Client: What surface does this 93-residue minibinder cover on Bifidobacterium dephospho-CoA kinase?

The target sequence is: MIRIALTGGIAAGKSTVSQHLRECGIAVIDYDELTHILQEPGSPAIMLLEQRFGPDVIDADGRVDRAALAARVFGGAQGDNTALADLNAIMHPLIDQLAAEAERHVLAVNPNAVIVHDIPLYADVHEHLPVTFDHVMTVEAPVSTRVQRMMRTRAMSREQALARIVNQATSEQREQLADAVIDGNAAIPDMDCQVDQLLRSWHVPMAATHAPSERL

The starting binder is: MIKIIVKVTSKKVNLAILEDEDGEAILVAPKKPSGYGPILEDIEIESSVIKIKSKDKKYVLKELFKILKEKLGKKEFEKEAEKLAEKYEEKLK

Predicted structure:
């Protein structure tokens, strides 16, 4: 088994890389999807969040009300920011458990699988992850490019886009943790080529897809 | 090209100075602290997060230090200010 971490800055092109990996037949565990699963009715997170933050953080359908939760976490309750630490103490173990279950499922089918963990906040959480990675790759793009992408595709103001960038770890911080950097400012075929070159250098088998150089 | 010149992140502060395409320094201070959990990473609480925008980079840096002094204890402020003075002094040439 080969375990790879994939991270990157908001709007840097990580989803393009993730999609290409899936097309290569590589299992991708998407940590954003895991957090969405935990927000659904019946998940273990619902009861724990309601117990810690009150019933108003759960909506009428039994889902997490993210705006209400954000108001409780960032609205100045308790004065010393214990709310954010408590939220993470609830959510991170549950996310880790779902990721481990997803990985076990992949390995049950293929004990020699290559598995990518897609972790947008890797720089923030890496010291506490319950697994180690054989490789860490990050997708990076200039701040200007990321701002323009967020304004164009997500209907964000420039101020909102800058706030999102400042709220994340810097490109320098992510690159210090990574052993490979994908240029997310490149055209999609060039990004795919960069990924293919890394996978080859790591001796990762790839499925035959629409990768043009592979067929010649 | 927008680039980050200075970033200060801790449990108490989340501040950055960026340089925009026109060479103006922008002091950005979002309400949300950095490193929050993934469940809330994409939530935006509407408010103005740009505190100052100016071509006078020294003025913007002084305003960042005022916010740091207000939010940090004396020892922590002096440590961060020393780091920033070393790092930012080269960029102010």
């Amino acid at each position: 088994m080969i375990r790879i971490a994939l991270t990157g800055g908001i709007a840097a092109g990580k989803s393009t890389v993730s999609q290409h990996l899936r097309e290569c037949g590589i299992a991708v565990i998407d940590y954003d999807e895991l957090t969405h699963i935990l927000q659904e009715p019946g998940s273990p997170a619902i009861m724990l969040l309601e117990q810690r933050f009150g019933p108003d953080v759960i909506d009428a359908d039994g889902r997490v009300d993210r705006a209400a939760l954000a108001a409780r976490v960032f609205g100045g309750a308790q004065g010393d920011n214990t709310a954010l630490a408590d939220l993470n103490a609830i959510m991170h173990p549950l996310i880790d458990q779902l990721a481990a279950e997803a990985e076990r499922h992949v390995l049950a089918v293929n004990p020699n699988a290559v598995i990518v963990h897609d972790i947008p906040l890797y720089a923030d959480v890496h010291e506490h992850l319950p697994v180690t990675f054989d490789h860490v790759m990050t997708v990076e793009a200039p701040v200007s490019t990321r701002v323009q992408r967020m304004m164009r595709t997500r209907a964000m103001s420039r101020e909102q886009a800058l706030a999102r960038i400042v709220n994340q770890a810097t490109s320098e911080q992510r690159e210090q943790l990574a052993d490979a950097v994908i240029d997310g400012n490149a055209a999609i075929p060039d990004m795919d080529c960069q990924v293919d070159q890394l996978l080859r250098s790591w001796h990762v088998p790839m499925a035959a897809t629409h990768a043009p150089s592979e067929r010649l | 090209m927008i680039k980050i010149i200075v970033k200060v992140t801790s449990k108490k502060v989340n501040l950055a100075i960026l340089e925009d395409e026109d060479g103006e320094a922008i002091l950005v201070a979002p309400k949300k602290p950095s490193g929050y959990g993934p469940i809330l990473e994409d939530i935006e609480i509407e408010s103005s997060v740009i505190k100052i925008k100016s071509k006078d980079k020294k003025y913007v840096l002084k305003e960042l230090f005022k916010i740091l002094k207000e939010k940090l204890g004396k020892k922590e402020f002096e440590k961060e200010a020393e780091k920033l003075a070393e790092k930012y002094e080269e960029k102010l040439k």

Consultant: It covers two largely helical patches. A long binder loop lies across target Arg66, Leu69, Phe74 and Leu87, while the binder's strands and N-terminus meet target Val143, Ser144 and the stretch from Arg158 to Asn167. All structures and binding effects here are computed, not measured. Each trial is compared with the best design so far, called the reference.

Client: The first trial is p.Ile39Ser + p.Glu44Gln. Binder Ile39 rests against target Gln39, Leu69, Leu87 and Met91, with a backbone hydrogen bond to Arg66, and binder Glu44 touches target Gln160. What happens?

Consultant: The variant is predicted to bind more weakly. The binder shifts, its Ser39 only grazing target His36 and Arg66 and its Gln44 meeting target Phe74. Small, polar serine probably cannot cover the greasy patch, though both swaps may contribute.

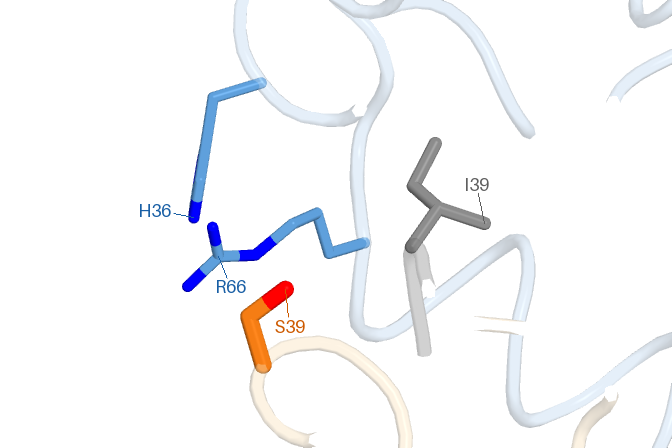
The p.Ile39Ser swap is shown with the old binder laid onto the new pose, the old side chain gray, the new one orange, and target His36 and Arg66 blue. Dashes in these pictures mark polar contacts in a single prediction; a bond that most other predictions lack is treated as absent in the text.

Client: What about p.Leu18Phe + p.Tyr36Phe? Binder Leu18 skims target Val143, Leu162 and Val166, and binder Tyr36 skims target Asn88 and Leu121.

Consultant: The pair is predicted to be tolerated, with little change, so the reference stays. Binder Phe18 fits more closely against the same neighbors, and binder Phe36 meets target Phe74 and Leu84. Lost contacts, including binder Ala16 with target Val166, may offset that packing.

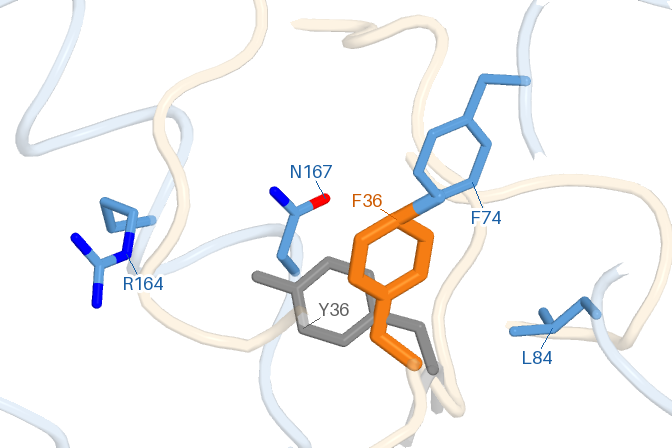
The p.Tyr36Phe swap appears with target Phe74, Leu84, Arg164 and Asn167.

Client: Binder Ile2 touches target Val143 and Ser144, and its backbone hydrogen-bonds to that serine. How does p.Ile2Phe fare?

Consultant: It is predicted to impair binding severely. No reliable bound arrangement emerges, so I can only infer that the ring fits poorly where a smaller, branched side chain sits.

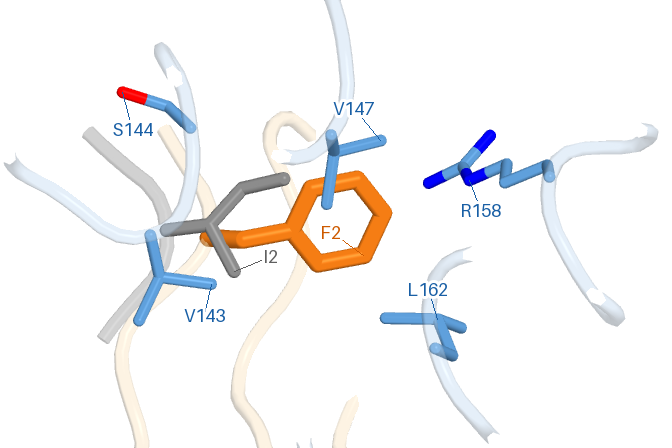
Target Val143, Ser144, Arg158 and Leu162 are drawn around p.Ile2Phe.

Client: And p.Asn14Phe + p.Pro38Val? Binder Asn14, on the second strand, hydrogen-bonds to target Asn167, while Pro38 in the binder's loop touches target Thr35.

Consultant: Together they are predicted to destabilize the complex greatly, leaving its geometry uncertain. Phenylalanine's side chain cannot make that hydrogen bond, and losing proline may loosen the loop, but the effects cannot be separated.

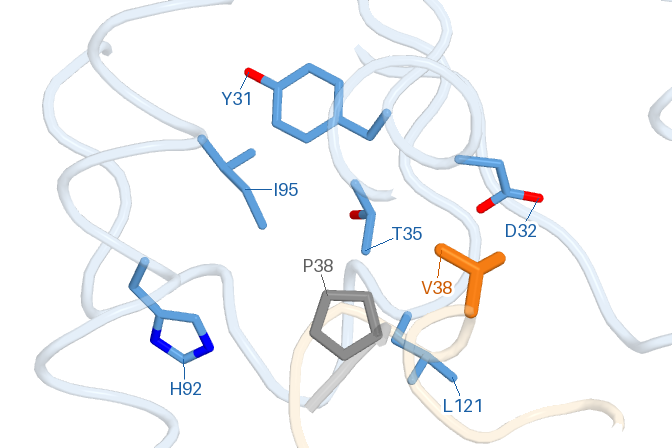
The p.Pro38Val swap is shown with target Asp32, Thr35, His92 and Leu121.

Client: Next is p.Ile2Asn + p.Lys32Trp + p.Pro33Leu. Binder Ile2 meets target Val143 and Ser144, binder Lys32 leans on target Phe74, and binder Pro33 brushes target Leu84.

Consultant: This set is predicted to be highly damaging, and the binder cannot be placed reliably. A polar residue at position 2 or a bulkier, reshaped loop could be responsible.

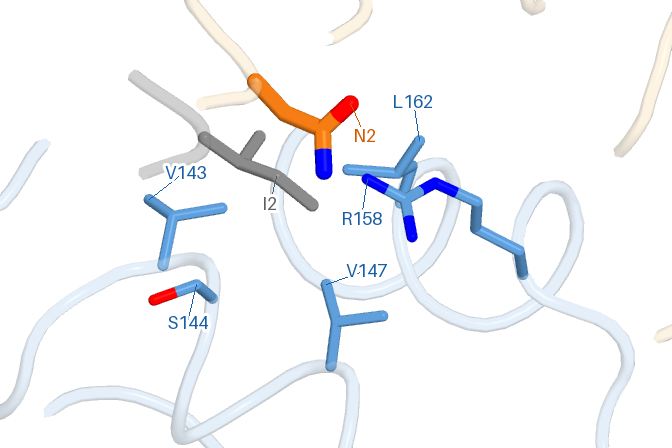
Target Val143, Ser144, Arg158 and Leu162 accompany p.Ile2Asn.

Client: What does p.Pro30Glu + p.Ile43Glu do? Binder Pro30, on the third strand, sits against target Ala163, Val166 and Asn167, and binder Ile43 against target Arg66 and Ala70.

Consultant: The design is predicted to bind far more weakly, with no trustworthy contacts to inspect. Both swaps put charge where nonpolar side chains pack, and pulling a carboxylate out of water is probably costly.

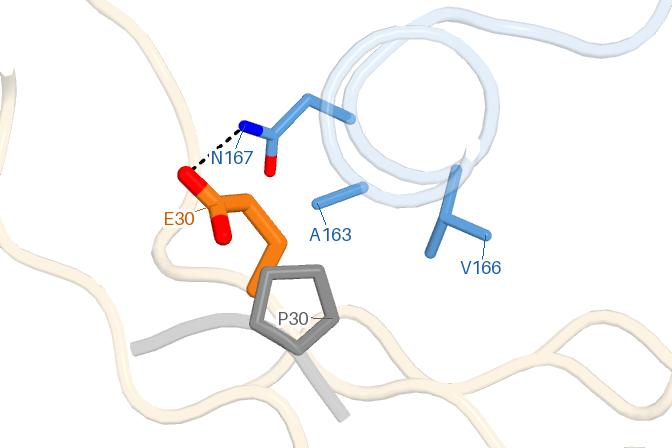
The p.Pro30Glu swap appears beside target Ala163, Val166 and Asn167.

Client: Binder Glu21 forms a salt bridge with target Arg158, and binder Glu44 touches target Gln160. What follows from p.Glu21Asp + p.Glu44Arg?

Consultant: The swaps are predicted to impair binding sharply, and the docking becomes doubtful. Shorter aspartate may not reach its partner, and the new arginine may be repelled by target Arg164.

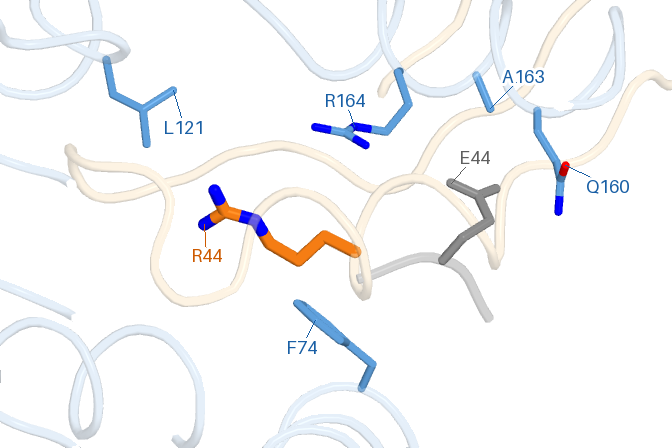
With the variant laid onto the earlier design's pose, p.Glu44Arg is shown with target Phe74, Gln160 and Arg164.

Client: And p.Met1Ile, where the binder's first residue touches target Pro142?

Consultant: That swap alone is predicted to be very damaging. No dependable pose results, and this small contact does not explain so large an effect.

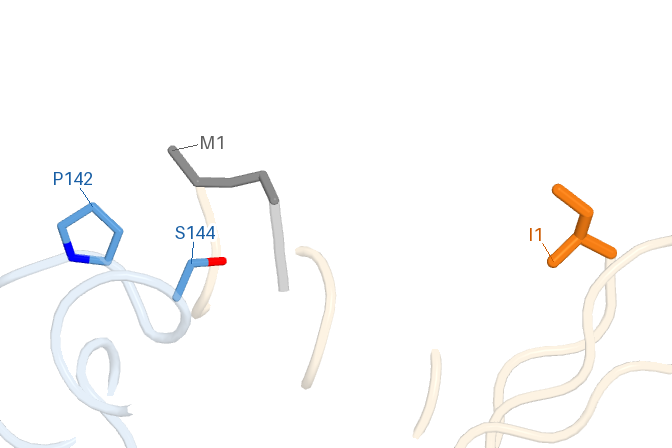
The p.Met1Ile variant is laid onto the earlier design's pose beside target Pro142 and Ser144.

Client: How about p.Lys7Ser + p.Leu18Phe + p.Gly37Ala? Binder Lys7 touches target Thr170 and hydrogen-bonds to the backbone of target Val166. Binder Leu18 skims target Val143, Leu162 and Val166, and the backbone of binder Gly37 hydrogen-bonds to target Asn88.

Consultant: This variant is predicted to bind more tightly and becomes the reference, carrying all three swaps forward. Binder Phe18 presses on the hydrophobic residues that leucine only skims, binder Ala37 meets target Leu87, and binder Ser7 hardly reaches target Thr170. Added nonpolar packing plausibly outweighs the lost hydrogen bonds. No single swap earns the credit, especially as Phe18 brings no net gain when paired with Phe36.

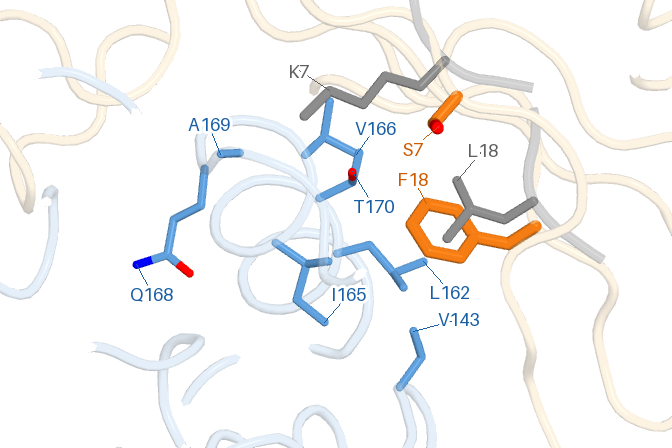
The p.Leu18Phe and p.Lys7Ser swaps appear with target Val143, Leu162, Val166 and Thr170.

Client: Binder Ile2 now contacts target Ser144, Arg158 and Leu162. On the binder's fourth strand, Ile50 rests on target Glu159, which binder Val49 grazes. What of p.Ile2Ser + p.Val49Phe + p.Ile50His?

Consultant: They are predicted to destabilize the complex severely. Binder Phe49 reaches target Ala163, but binder Ser2 keeps only glancing contacts and His50 has no consistent partner. Losing both isoleucines' packing and their backbone hydrogen bonds to the target is a likely cause.

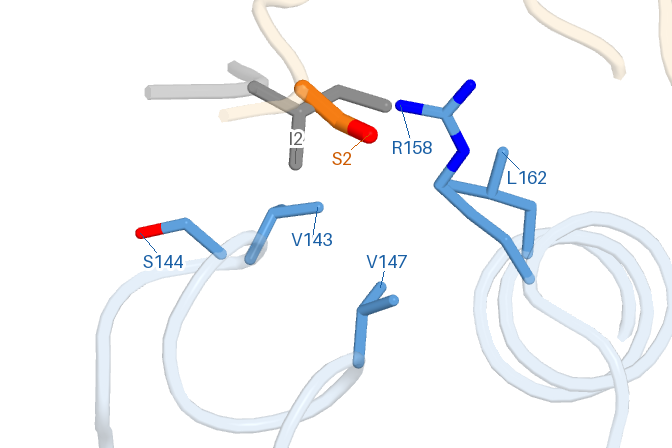
Target Ser144, Arg158 and Leu162 are drawn around p.Ile2Ser.

Client: Consider p.Pro30Val + p.Pro38Ala. In the reference, binder Pro30 touches target Val166 and Asn167, and binder Pro38 touches target Leu121.

Consultant: The pair is predicted to be advantageous, and both join the reference. Binder Val30 keeps those neighbors and adds target Ala163, while binder Ala38 only brushes target Asp32, Arg66 and Leu121. Elsewhere, binder Thr9 gains a hydrogen bond to target Gln173, and binder Asn14 to the backbone of target Val166. Valine generally suits a strand better than proline and may seat the sheet better, although its effect is not isolated.

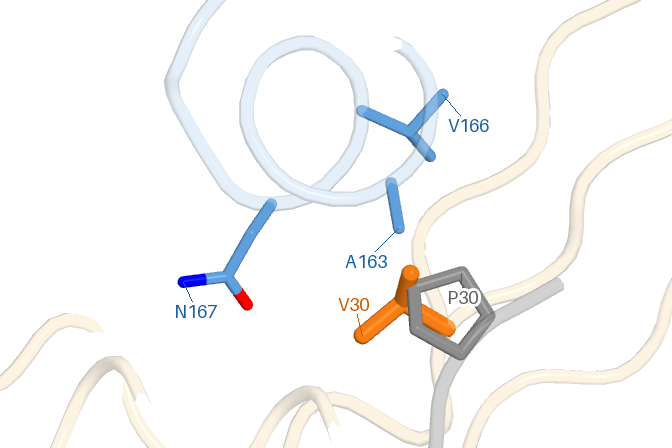
The p.Pro30Val swap is shown with target Ala163, Val166 and Asn167.

Client: Ile45, in the binder's loop, now lies against target Ala163, Arg164 and Asn167. What does p.Ile45Leu do?

Consultant: It is predicted to improve binding, giving a new reference. Binder Leu45 retains target Arg164 and Asn167 but adds no partner, so the contacts do not explain the gain. Leucine branches farther from the backbone, which might ease the loop's fit.

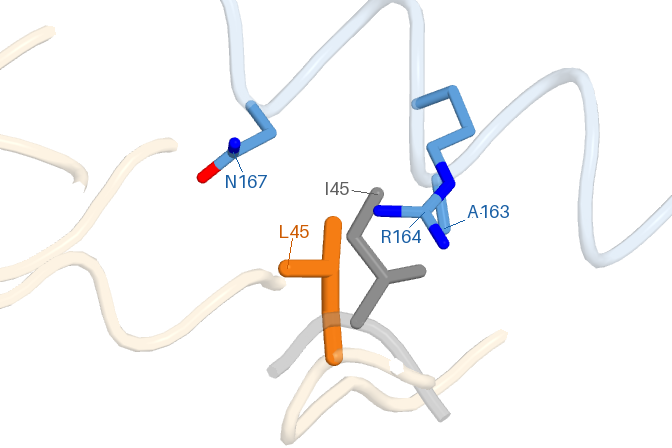
Target Ala163, Arg164 and Asn167 accompany p.Ile45Leu.

Client: And p.Tyr36Leu + p.Leu40Val + p.Val49His? Binder Tyr36 touches target Leu121, binder Leu40 nestles among target Leu69, Ala70, Val73, Phe74 and Leu87, and binder Val49 meets target Glu159.

Consultant: This design is predicted to bind more weakly. Binder Val40 keeps only target Phe74, binder Leu36 grazes target Asn88, and binder His49 makes no lasting contact. Valine is probably too short for that hydrophobic hollow, though the other swaps may share the blame.

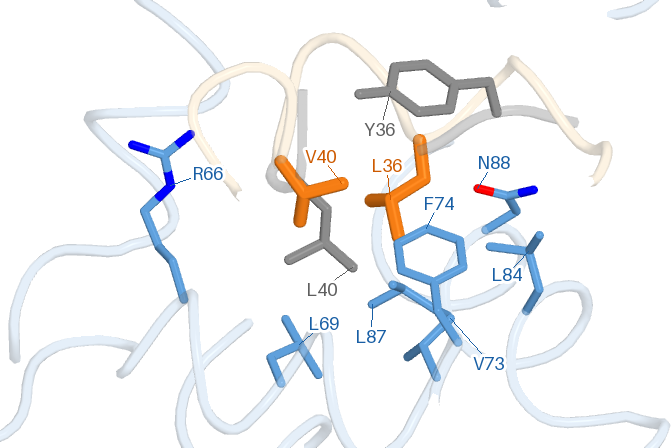
The p.Tyr36Leu and p.Leu40Val swaps appear with target Leu69, Val73, Phe74, Leu87 and Asn88.

Client: Binder Val28 rests on target Leu162 and Val166, while binder Ala38 lightly touches target Thr35 and Leu121. How does p.Val28Ile + p.Ala38Leu fare?

Consultant: The combination is predicted to be strongly damaging, with no convincing placement of the binder. Both side chains grow, so crowding at either site is possible.

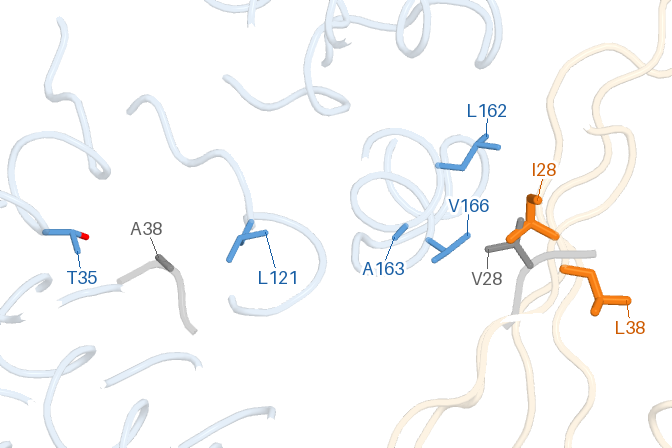
Target Thr35, Leu121, Leu162 and Val166 are drawn with p.Val28Ile and p.Ala38Leu.

Client: What about p.Leu40Ile alone, at the binder position surrounded by target Leu69, Ala70, Val73, Phe74 and Leu87?

Consultant: It is predicted to impair binding greatly, and the bound arrangement is unresolved. Isoleucine matches leucine in size but, like valine, branches next to the backbone. That suggests this site depends on shape as well as hydrophobicity.

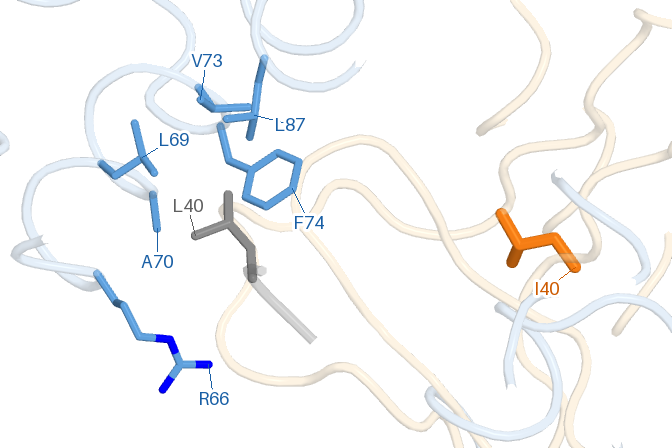
The p.Leu40Ile variant is laid onto the earlier design's pose among target Leu69, Ala70, Val73, Phe74 and Leu87.

Client: Binder Phe18 covers target Val143, Leu162 and Val166, and binder Val49 touches target Glu159. What comes of p.Phe18Leu + p.Val49Ala?

Consultant: The variant is predicted to bind much more weakly, and its position is uncertain. Both swaps shrink side chains and probably remove useful packing. That fits a role for the ring without proving one.

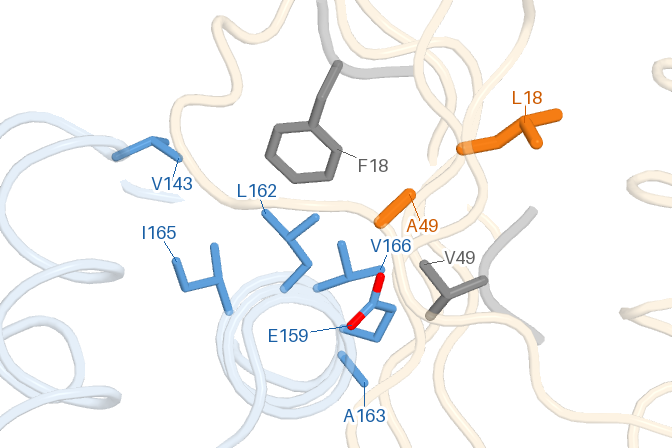
Laid onto the earlier design's pose, p.Phe18Leu + p.Val49Ala appears with target Val143, Glu159, Leu162 and Val166.

Client: And p.Ile2Pro, with binder Ile2 lying against target Ser144, Arg158 and Leu162?

Consultant: Proline is predicted to destabilize the complex greatly. It keeps those neighbors and adds target Val147, so local contacts do not explain the result. Its rigid backbone may disturb the strands' seating, since binder Ala16 loses target Val166 and binder Val49 loses target Glu159.

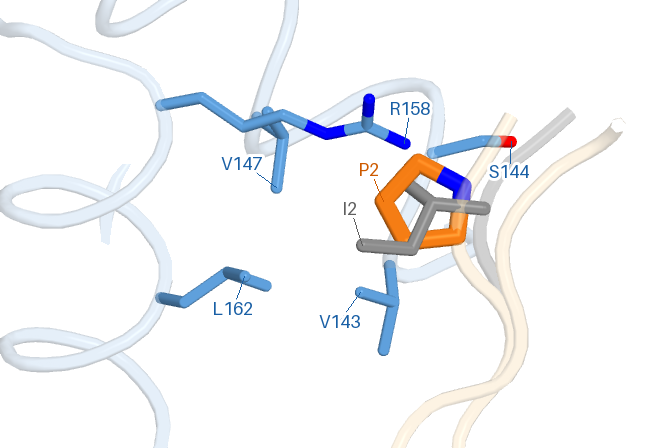
The p.Ile2Pro swap is shown with target Ser144, Val147, Arg158 and Leu162.

Client: What happens with p.Ile2Phe + p.Val49Lys? Binder Ile2 has those same partners, and binder Val49 rests on target Glu159.

Consultant: These swaps are predicted to be severely damaging, and no credible pose appears. Lysine could in principle pair with the glutamate, but nothing shows that it does. Phenylalanine is the likelier culprit, given its effect alone in the starting design.

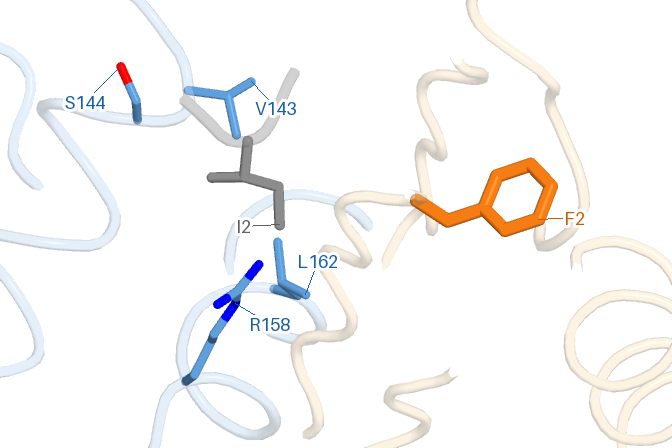
With the variant laid onto the earlier design's pose, p.Ile2Phe appears beside target Val143, Ser144, Arg158 and Leu162.

Client: Which design is best overall?

Consultant: The one carrying p.Lys7Ser + p.Leu18Phe + p.Pro30Val + p.Gly37Ala + p.Pro38Ala + p.Ile45Leu. It is predicted to bind far more tightly than the start, with a confidently modelled interface.

Its sequence is: MIKIIVSVTSKKVNLAIFEDEDGEAILVAVKKPSGYAAILEDIELESSVIKIKSKDKKYVLKELFKILKEKLGKKEFEKEAEKLAEKYEEKLK

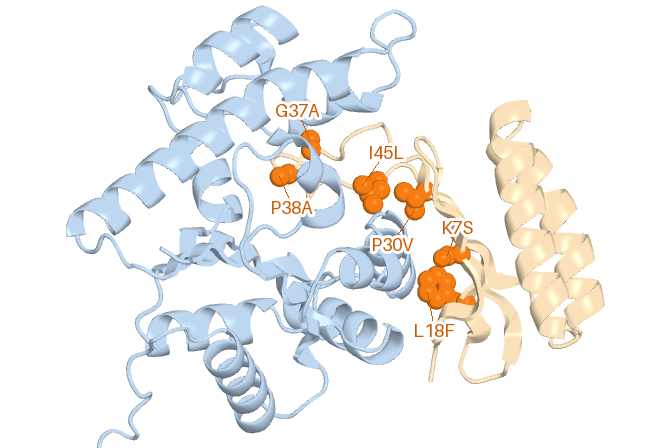
The whole final complex shows the target in pale blue and the binder in pale orange, with side chains that differ from the start as orange spheres.

Client: So what does this target want from a binder?

Consultant: The predictions favor well-fitted hydrophobic side chains on both patches. In the binder's loop, Ile39 and Leu40 cover the surface around target Leu69 and Leu87, and leucine is preferred over isoleucine at positions 40 and 45. On the binder's strands, Phe18, Val28 and Val30 surround target Val166. Binder Phe18 and Val30, like the small alanines at 37 and 38, are supported only as parts of combinations. Binder position 2 favors isoleucine, as every variant replacing it fares far worse, and Met1 is preferred over isoleucine. Acidic binder Glu21 and Asp42 pair with target Arg158 and Arg66, respectively.

The predictions argue against branching next to the backbone at binder position 40 and against phenylalanine or proline at 2. Less certainly, because those swaps come in groups, they discourage polar residues at 39 and 50, negative charge at 30 and 43, and extra bulk at 28 and 38.